Q: What is the target, and where does the binder sit?

A: It is a bacterial cupin domain-containing protein, possibly just one domain. The binder, a nanobody, covers a largely hydrophobic site of strands and loops.

Q: The target sequence is MKAAGVSLVTQTLTLESVPFPIPGATPDGVMATLVNVDGDRGIVTTIIHIAPGARIPAHYHDDGAEAHYVIEGDFINGGQTLGPGAFVTHPKGVVHGPHESKTGCKILTLQTAYVDPANPDFHIAE

The starting nanobody is QVQLVESGGGLVQAGGSLRLSCAASGSIDNILYSGWYRQAPGKERELVAAITIFGYTSYADSVKGRFTISRDNAKNTVYLQMNSLKPEDTAVYYCNFVAVNFGPSGSRSYSYWGKGTPVTVSS

Modelled complex:
Amino acid sequence: MKAAGVSLVTQTLTLESVPFPIPGATPDGVMATLVNVDGDRGIVTTIIHIAPGARIPAHYHDDGAEAHYVIEGDFINGGQTLGPGAFVTHPKGVVHGPHESKTGCKILTLQTAYVDPANPDFHIAE
Amino acid sequence: QVQLVESGGGLVQAGGSLRLSCAASGSIDNILYSGWYRQAPGKERELVAAITIFGYTSYADSVKGRFTISRDNAKNTVYLQMNSLKPEDTAVYYCNFVAVNFGPSGSRSYSYWGKGTPVTVSS
Repeated sequence: MKAAGVSLVTQTLTLESVPFPIPGATPDGVMATLVNVDGDRGIVTTIIHIAPGARIPAHYHDDGAEAHYVIEGDFINGGQTLGPGAFVTHPKGVVHGPHESKTGCKILTLQTAYVDPANPDFHIAE
Repeated sequence: QVQLVESGGGLVQAGGSLRLSCAASGSIDNILYSGWYRQAPGKERELVAAITIFGYTSYADSVKGRFTISRDNAKNTVYLQMNSLKPEDTAVYYCNFVAVNFGPSGSRSYSYWGKGTPVTVSS
């Protein structure tokens, strides 16, 4: 999508969550809410919900960098448990994860270099 | 009023192929999720295949290796390539888009559904 050319306001609590089948992740263990798209800069912002006991494998992106902000719950990142307010960055090409949660979590995620859906930029590294 | 229109269904012999298309009658921006569902008579609707804004895909076990979902962002069109069709694939196939409209005063999720396209696979 093209950028809107105006400031935007989003109440994320009213937005629909959808199944988000991240490659190699626990089946049905991940949901996502779309918060913003800046197509001109390739930035996509989501809220990722990791169900209790679910796991996203360790991975890297060829082009995209990521940031996560823990909104609620326990976000286990590479074995380190992070609570609300934690902010994590992953440069492009750097292996990160696995991402897990014991009780379930919500993380705000910003990913750059928005991928062509025909050629997903998600590479399992475990 | 935007509507999803499925096409490409019909009657096909077992072992054959069909390609379903799902296109919007107008512009839909920011499609987070697109799915193909199917419903056989007397059965609950089931998810067949899904594709996300990042191109992450999932498939029902019964169709893995035979069906491929894909998305053309330029056309906001989602496809389902159905190969090696079996009589148990007979159903009405529905497409679904989940999208978000962003605005300066607020944003809203929309879930769009097509009316369905029948697929019949004969022995």

How should I read the comparisons?

A: All structures and effects come from computation, with no experiment behind them. Each variant is compared with the baseline, the best design so far. Numbering runs sequentially along each chain, without an antibody scheme. Replacements are always in the binder.

Q: What happens with Leu32Phe, Tyr56Gly and Gly103Ser?

A: The variant ranks lower. In CDR1, Phe32 keeps leucine's contacts and also reaches target Ala32 and Thr46. In CDR2, Gly56 gives up the ring that lay against target Phe20, Ile22, Pro23, Pro120 and Phe122. In CDR3, Ser103 loses a backbone hydrogen bond to target Val9. Here the losses seem to outweigh the gain.

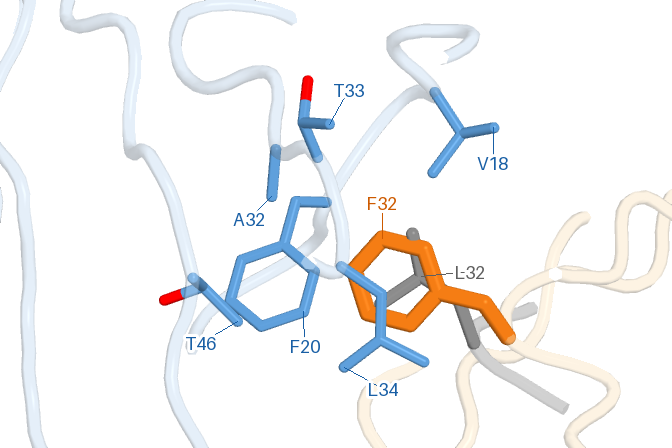
Leu32Phe near target Phe20, Leu34 and Thr46, with the old side chain gray, the new one orange and target residues blue. These views use one predicted model apiece and draw its polar contacts as dashes; the text counts only contacts that most of the models share.

Q: And Tyr33Val, Ile53Leu and Tyr56Gly?

A: Predicted affinity is much lower. Val33 trades target Pro19 for Phe20, while Leu53 keeps isoleucine's contacts and adds target Met1. Position 56 again loses its ring contacts, and framework Asn73 loses its hydrogen bond to target Tyr114. No single cause can be separated out. The baseline stays.

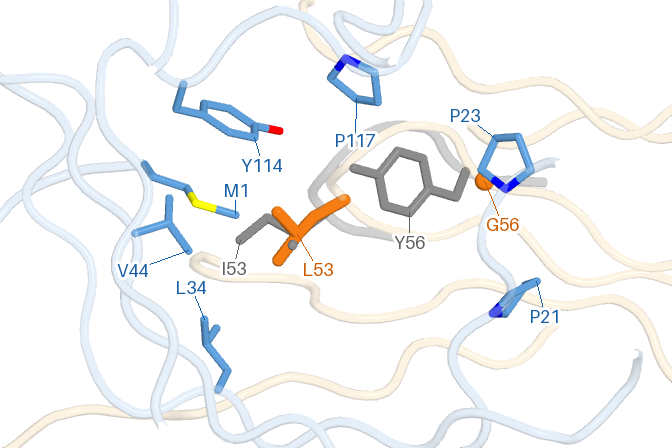
Ile53Leu and Tyr56Gly with target Met1, Pro21, Pro23, Leu34 and Tyr114.

Q: What about Asn30Val, Gly55Leu and Tyr56Val?

A: This ranks far worse, and the complex cannot be modelled reliably. In the baseline, Asn30 meets target Met1 and Val37, Gly55 skims target Pro117 and Pro120, and Tyr56 fills the neighbouring patch. Leucine may crowd the space beside those prolines, but there are no dependable new contacts to check.

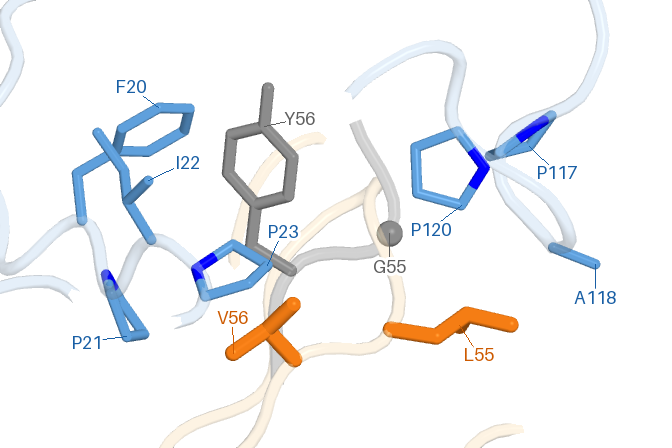
Tyr56Val and Gly55Leu near target Phe20, Pro23, Pro117 and Pro120.

Q: How do Gly55Ser, Ser107His and Arg108Ser fare?

A: Together they are predicted to be deleterious. Ser55 meets target Tyr114, and position 108 loses a faint contact. His107 reaches target Leu8, Leu15 and Val35, bonding to the last one's backbone, but forfeits serine's hydrogen bonds to target Val9 and Thr10. The binder shifts, drawing its Leu32 and Tyr33 away from target Val18, which may offset the new contacts.

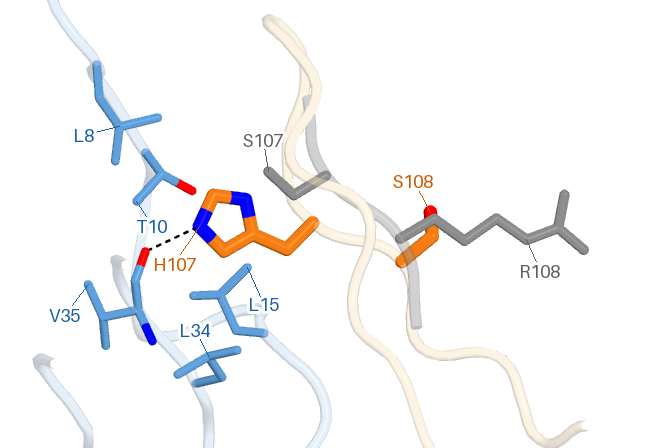
Ser107His and Arg108Ser near target Leu8, Thr10, Leu15 and Val35, with the old binder laid onto the new pose.

Q: What of Gly55Arg, Gly106Lys and Ser107Gly?

A: The variant ranks much lower. Arg55 only grazes the target loop around Pro117, and Lys106 finds no lasting partner. Gly107 exchanges the bonds to target Val9 and Thr10 for a backbone bond to Glu16, and the binder shifts again. The long charged side chains appear to offer little in return.

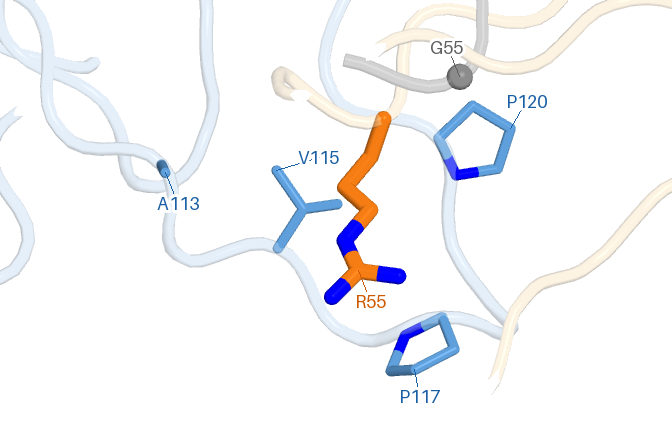
Gly55Arg beside target Ala113, Val115, Pro117 and Pro120.

Q: Suppose the replacements are Asn30Met, Tyr56Phe and Pro104Tyr?

A: They are predicted to be strongly deleterious. Met30 adds target Leu34, and Phe56 retains tyrosine's partners. Tyr104 makes only glancing contact, as proline did, but binder residues 103 and 107 lose hydrogen bonds to target Val9. Proline restricts the backbone, so removing it may unsettle CDR3.

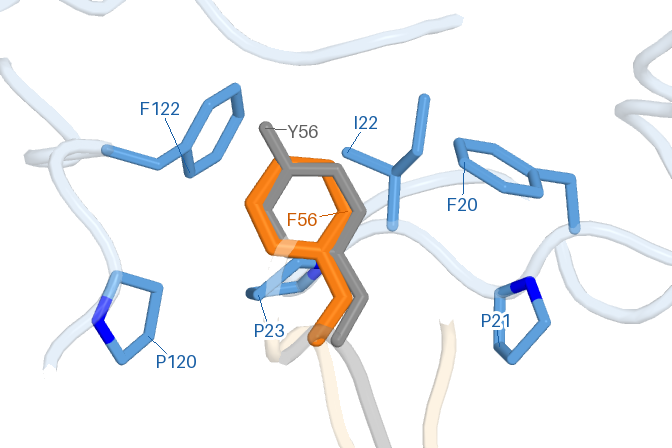
Tyr56Phe among target Phe20, Ile22, Pro23, Pro120 and Phe122.

Q: What do Asn30Tyr, Phe102Met and Gly103Phe do?

A: The combination is predicted to be roughly neutral. Tyr30 keeps target Val37 but leaves Met1. Met102 holds target Leu8 and Asn36, swapping Leu34 and Val35 for Val37. Phe103 loses the bond to target Val9, while binder Ser107 gains a backbone bond to target Thr10. These exchanges may cancel, and the baseline is unchanged.

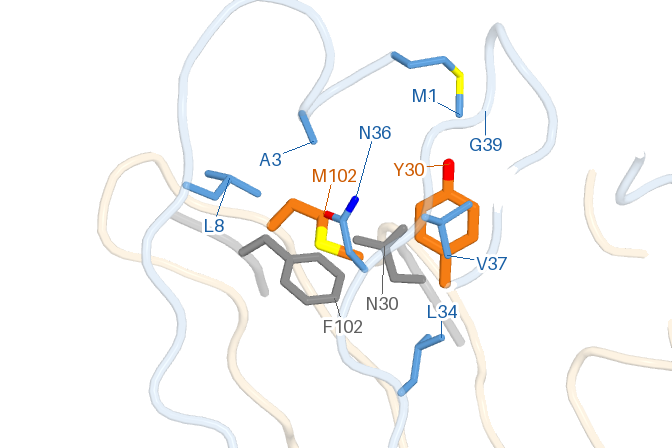
Phe102Met and Asn30Tyr near target Met1, Leu8, Leu34, Asn36 and Val37.

Q: And Phe54Leu, Gly103Arg and Ser109Phe?

A: Predicted affinity falls sharply. Leu54 still meets target Phe20 and Val44 but no longer reaches Gln111 or Tyr114, suggesting that the ring fills this hollow better. Arg103 has no stable contact. Phe109 touches target Val18 but lacks the hydroxyl of serine, and the hydrogen bond to target Glu16 disappears.

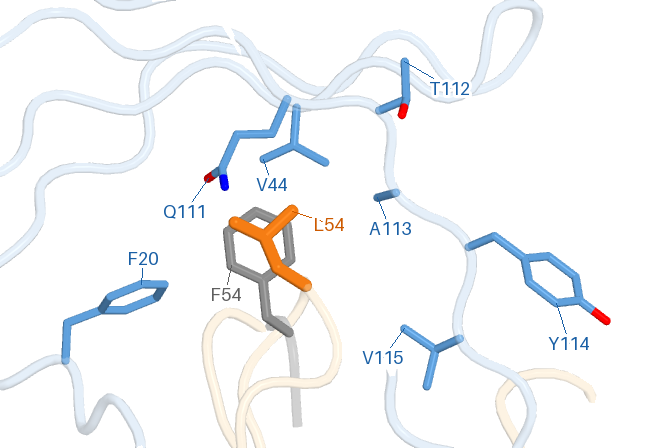
Phe54Leu with target Phe20, Val44, Gln111 and Tyr114.

Q: How about Tyr56Leu, Gly103Phe and Ser107Gly?

A: That ranks far worse. Leu56 retains only target Pro23 and Phe122. Phe103 rests against target Leu8, but the hydrogen bonds from positions 103 and 107 to target Val9 and Thr10 are gone. Binder Tyr33 also leaves target Val18 and Pro19, so all three CDRs give something up.

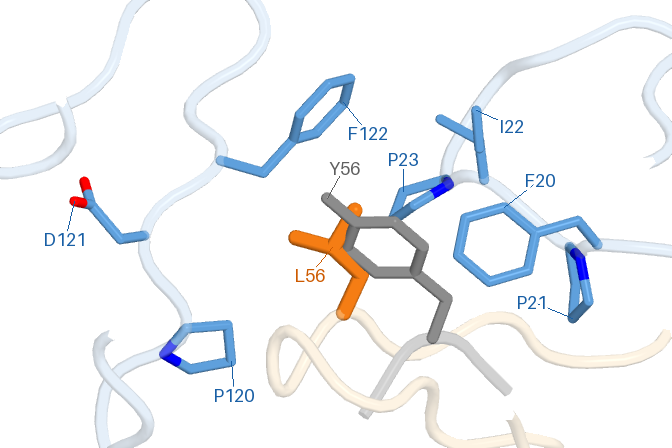
Tyr56Leu beside target Phe20, Ile22, Pro23 and Phe122.

Q: What follows from Ile53Lys, Gly55Ile and Gly106Val?

A: Predicted affinity is far lower. Lys53 abandons target Leu34 and Tyr114, including the backbone bond to the latter. The binder repositions, with Ile55 now against target Phe20 and Val44, while Val106 only brushes target Gln11 and Thr14. A charge probably suits isoleucine's nonpolar surroundings poorly.

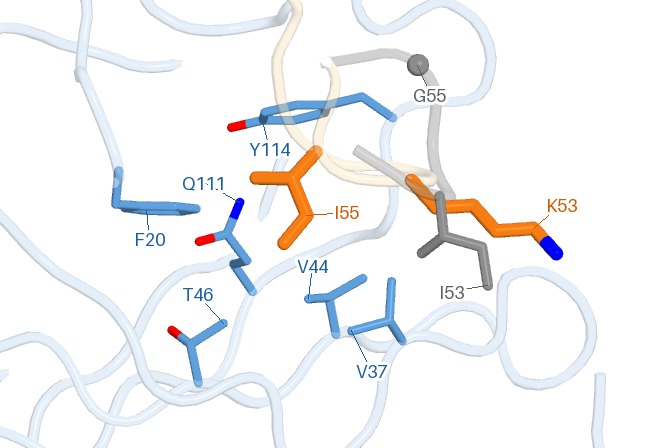
Gly55Ile and Ile53Lys near target Phe20, Val37, Val44 and Tyr114, with the old binder laid onto the new pose.

Q: What about Thr52Asn, Val98Asn and Gly103Ser?

A: The variant ranks higher and becomes the baseline, carrying all three forward. Asn52 keeps threonine's contacts with target Phe20 and Pro21 and adds a hydrogen bond to the Pro21 backbone. Asn98 keeps target Val18 but loses Glu16, and Ser103 loses the bond to target Val9. Binder Tyr33 gains target Pro21, and binder Ile53 gains target Val44. An amide pairing with proline's carbonyl is a plausible contributor, though its effect is not isolated.

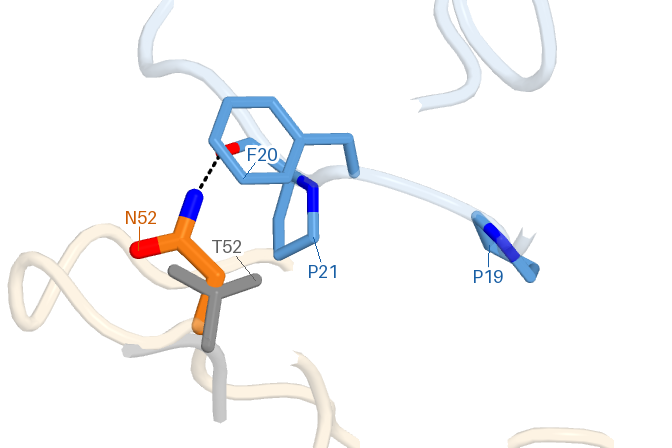
Thr52Asn beside target Pro19, Phe20 and Pro21.

Q: On that baseline, what do Asn30Leu, Tyr33Asn and Pro104Leu do?

A: They are predicted to be highly deleterious. Leu30 settles against target Leu34 and Val37. Asn33 bonds to the target Pro19 backbone but surrenders tyrosine's packing against Val18, Pro19 and Pro21. Leu104 loses proline's snug fit with target Val6 and Leu8. The added bond seems a poor exchange for that nonpolar contact.

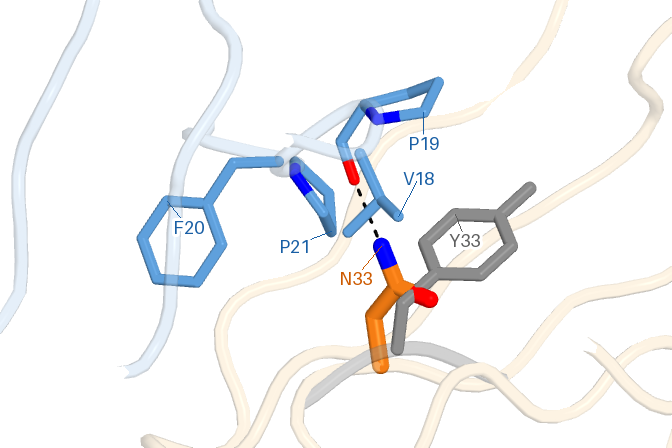
Tyr33Asn with target Val18, Pro19, Phe20 and Pro21.

Q: And Asp29Ser, Leu32Phe and Val100Leu?

A: The ranking is about level, so the baseline stays. Position 29 has no persistent contact either way. Phe32 adds target Thr46, and Leu100 keeps target Leu34 while trading Leu15 for Val35. Binder Ile53 loses target Leu34 and Val44, perhaps balancing the gains.

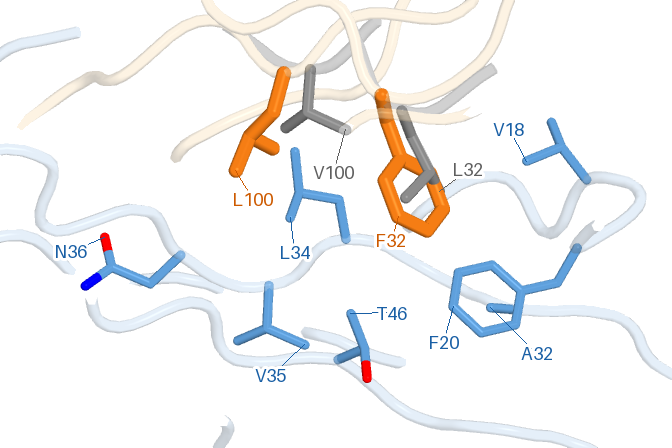
Leu32Phe and Val100Leu near target Phe20, Leu34, Val35 and Thr46.

Q: What happens with Leu32Phe, Tyr33Val and Tyr56Gly?

A: This ranks better, and all three join the baseline. Phe32 lies against target Val18, Phe20, Thr33 and Leu34, no longer meeting Ala32. Val33 keeps target Val18 and Pro21 and trades Pro19 for Phe20. Gly56 loses tyrosine's packing and its hydrogen bond to target Gln111, so the contacts do not explain the gain. Each replacement appeared earlier in a lower-ranking variant, which suggests that their value depends on the accompanying residues, perhaps Asn52.

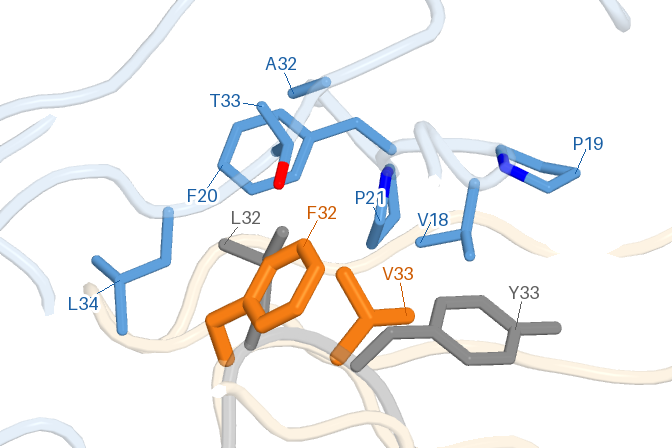
Leu32Phe and Tyr33Val with target Val18, Phe20, Pro21 and Leu34.

Q: How do Ile51Thr, Ile53Ser and Ser107Asp fare?

A: They rank far lower, with no trustworthy placement of the binder. In the baseline, Ile51 only skims target Pro21, Ile53 meets target Met1, Val44 and Tyr114, and Ser107 bonds to target Thr10. Shrinking the hydrophobe at 53 and adding charge at 107 could weaken both areas, but that remains an inference.

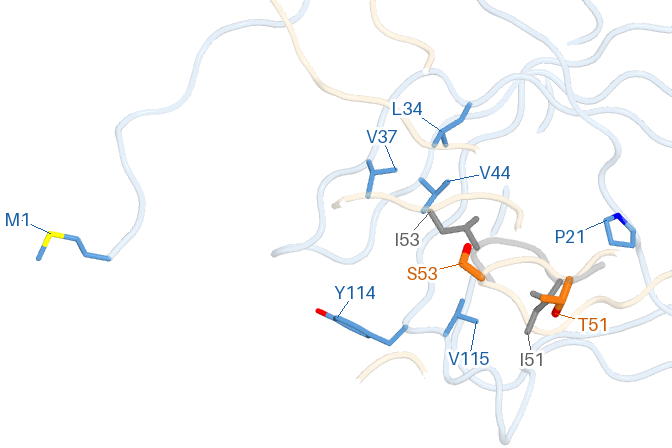
Ile53Ser and Ile51Thr near target Met1, Pro21, Val44 and Tyr114.

Q: Which design is best overall?

A: The one carrying Leu32Phe, Tyr33Val, Thr52Asn, Tyr56Gly, Val98Asn and Gly103Ser. It ranks far higher than the start, with a confidently predicted interface.

Its sequence is QVQLVESGGGLVQAGGSLRLSCAASGSIDNIFVSGWYRQAPGKERELVAAINIFGGTSYADSVKGRFTISRDNAKNTVYLQMNSLKPEDTAVYYCNFNAVNFSPSGSRSYSYWGKGTPVTVSS

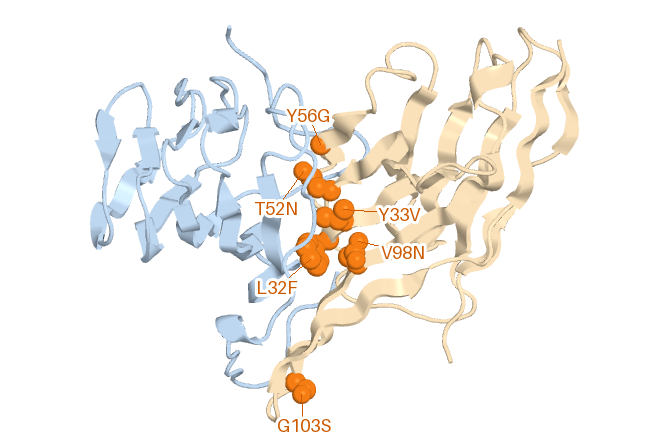
The whole final complex, with the target pale blue, the binder pale orange and side chains that differ from the start as orange spheres.

Q: What does this target want from a binder?

A: The predictions favor nonpolar side chains at binder positions 32 and 33, covering target Val18, Phe20, Pro21 and Leu34, and an amide at 52 bonding to the target Pro21 backbone. They favor keeping binder Ile53 and the Phe54 ring against target Val44 and Tyr114. In CDR3, hydrophobic residues at 100 and 102 cover target Leu15, Leu34 and Leu8, with some latitude in shape. Binder Pro104 sits against target Val6 and Leu8, while the small, polar Ser107 and Ser109 bond to target Thr10 and Glu16. The ring at 56 is dispensable in a suitable setting.

Since replacements always come in groups, the warnings are provisional. The predictions disfavor variants that put a side chain at 55, place polar or charged residues at 53, make 33 small and polar, or replace the binder's Phe54, Pro104 or Ser107.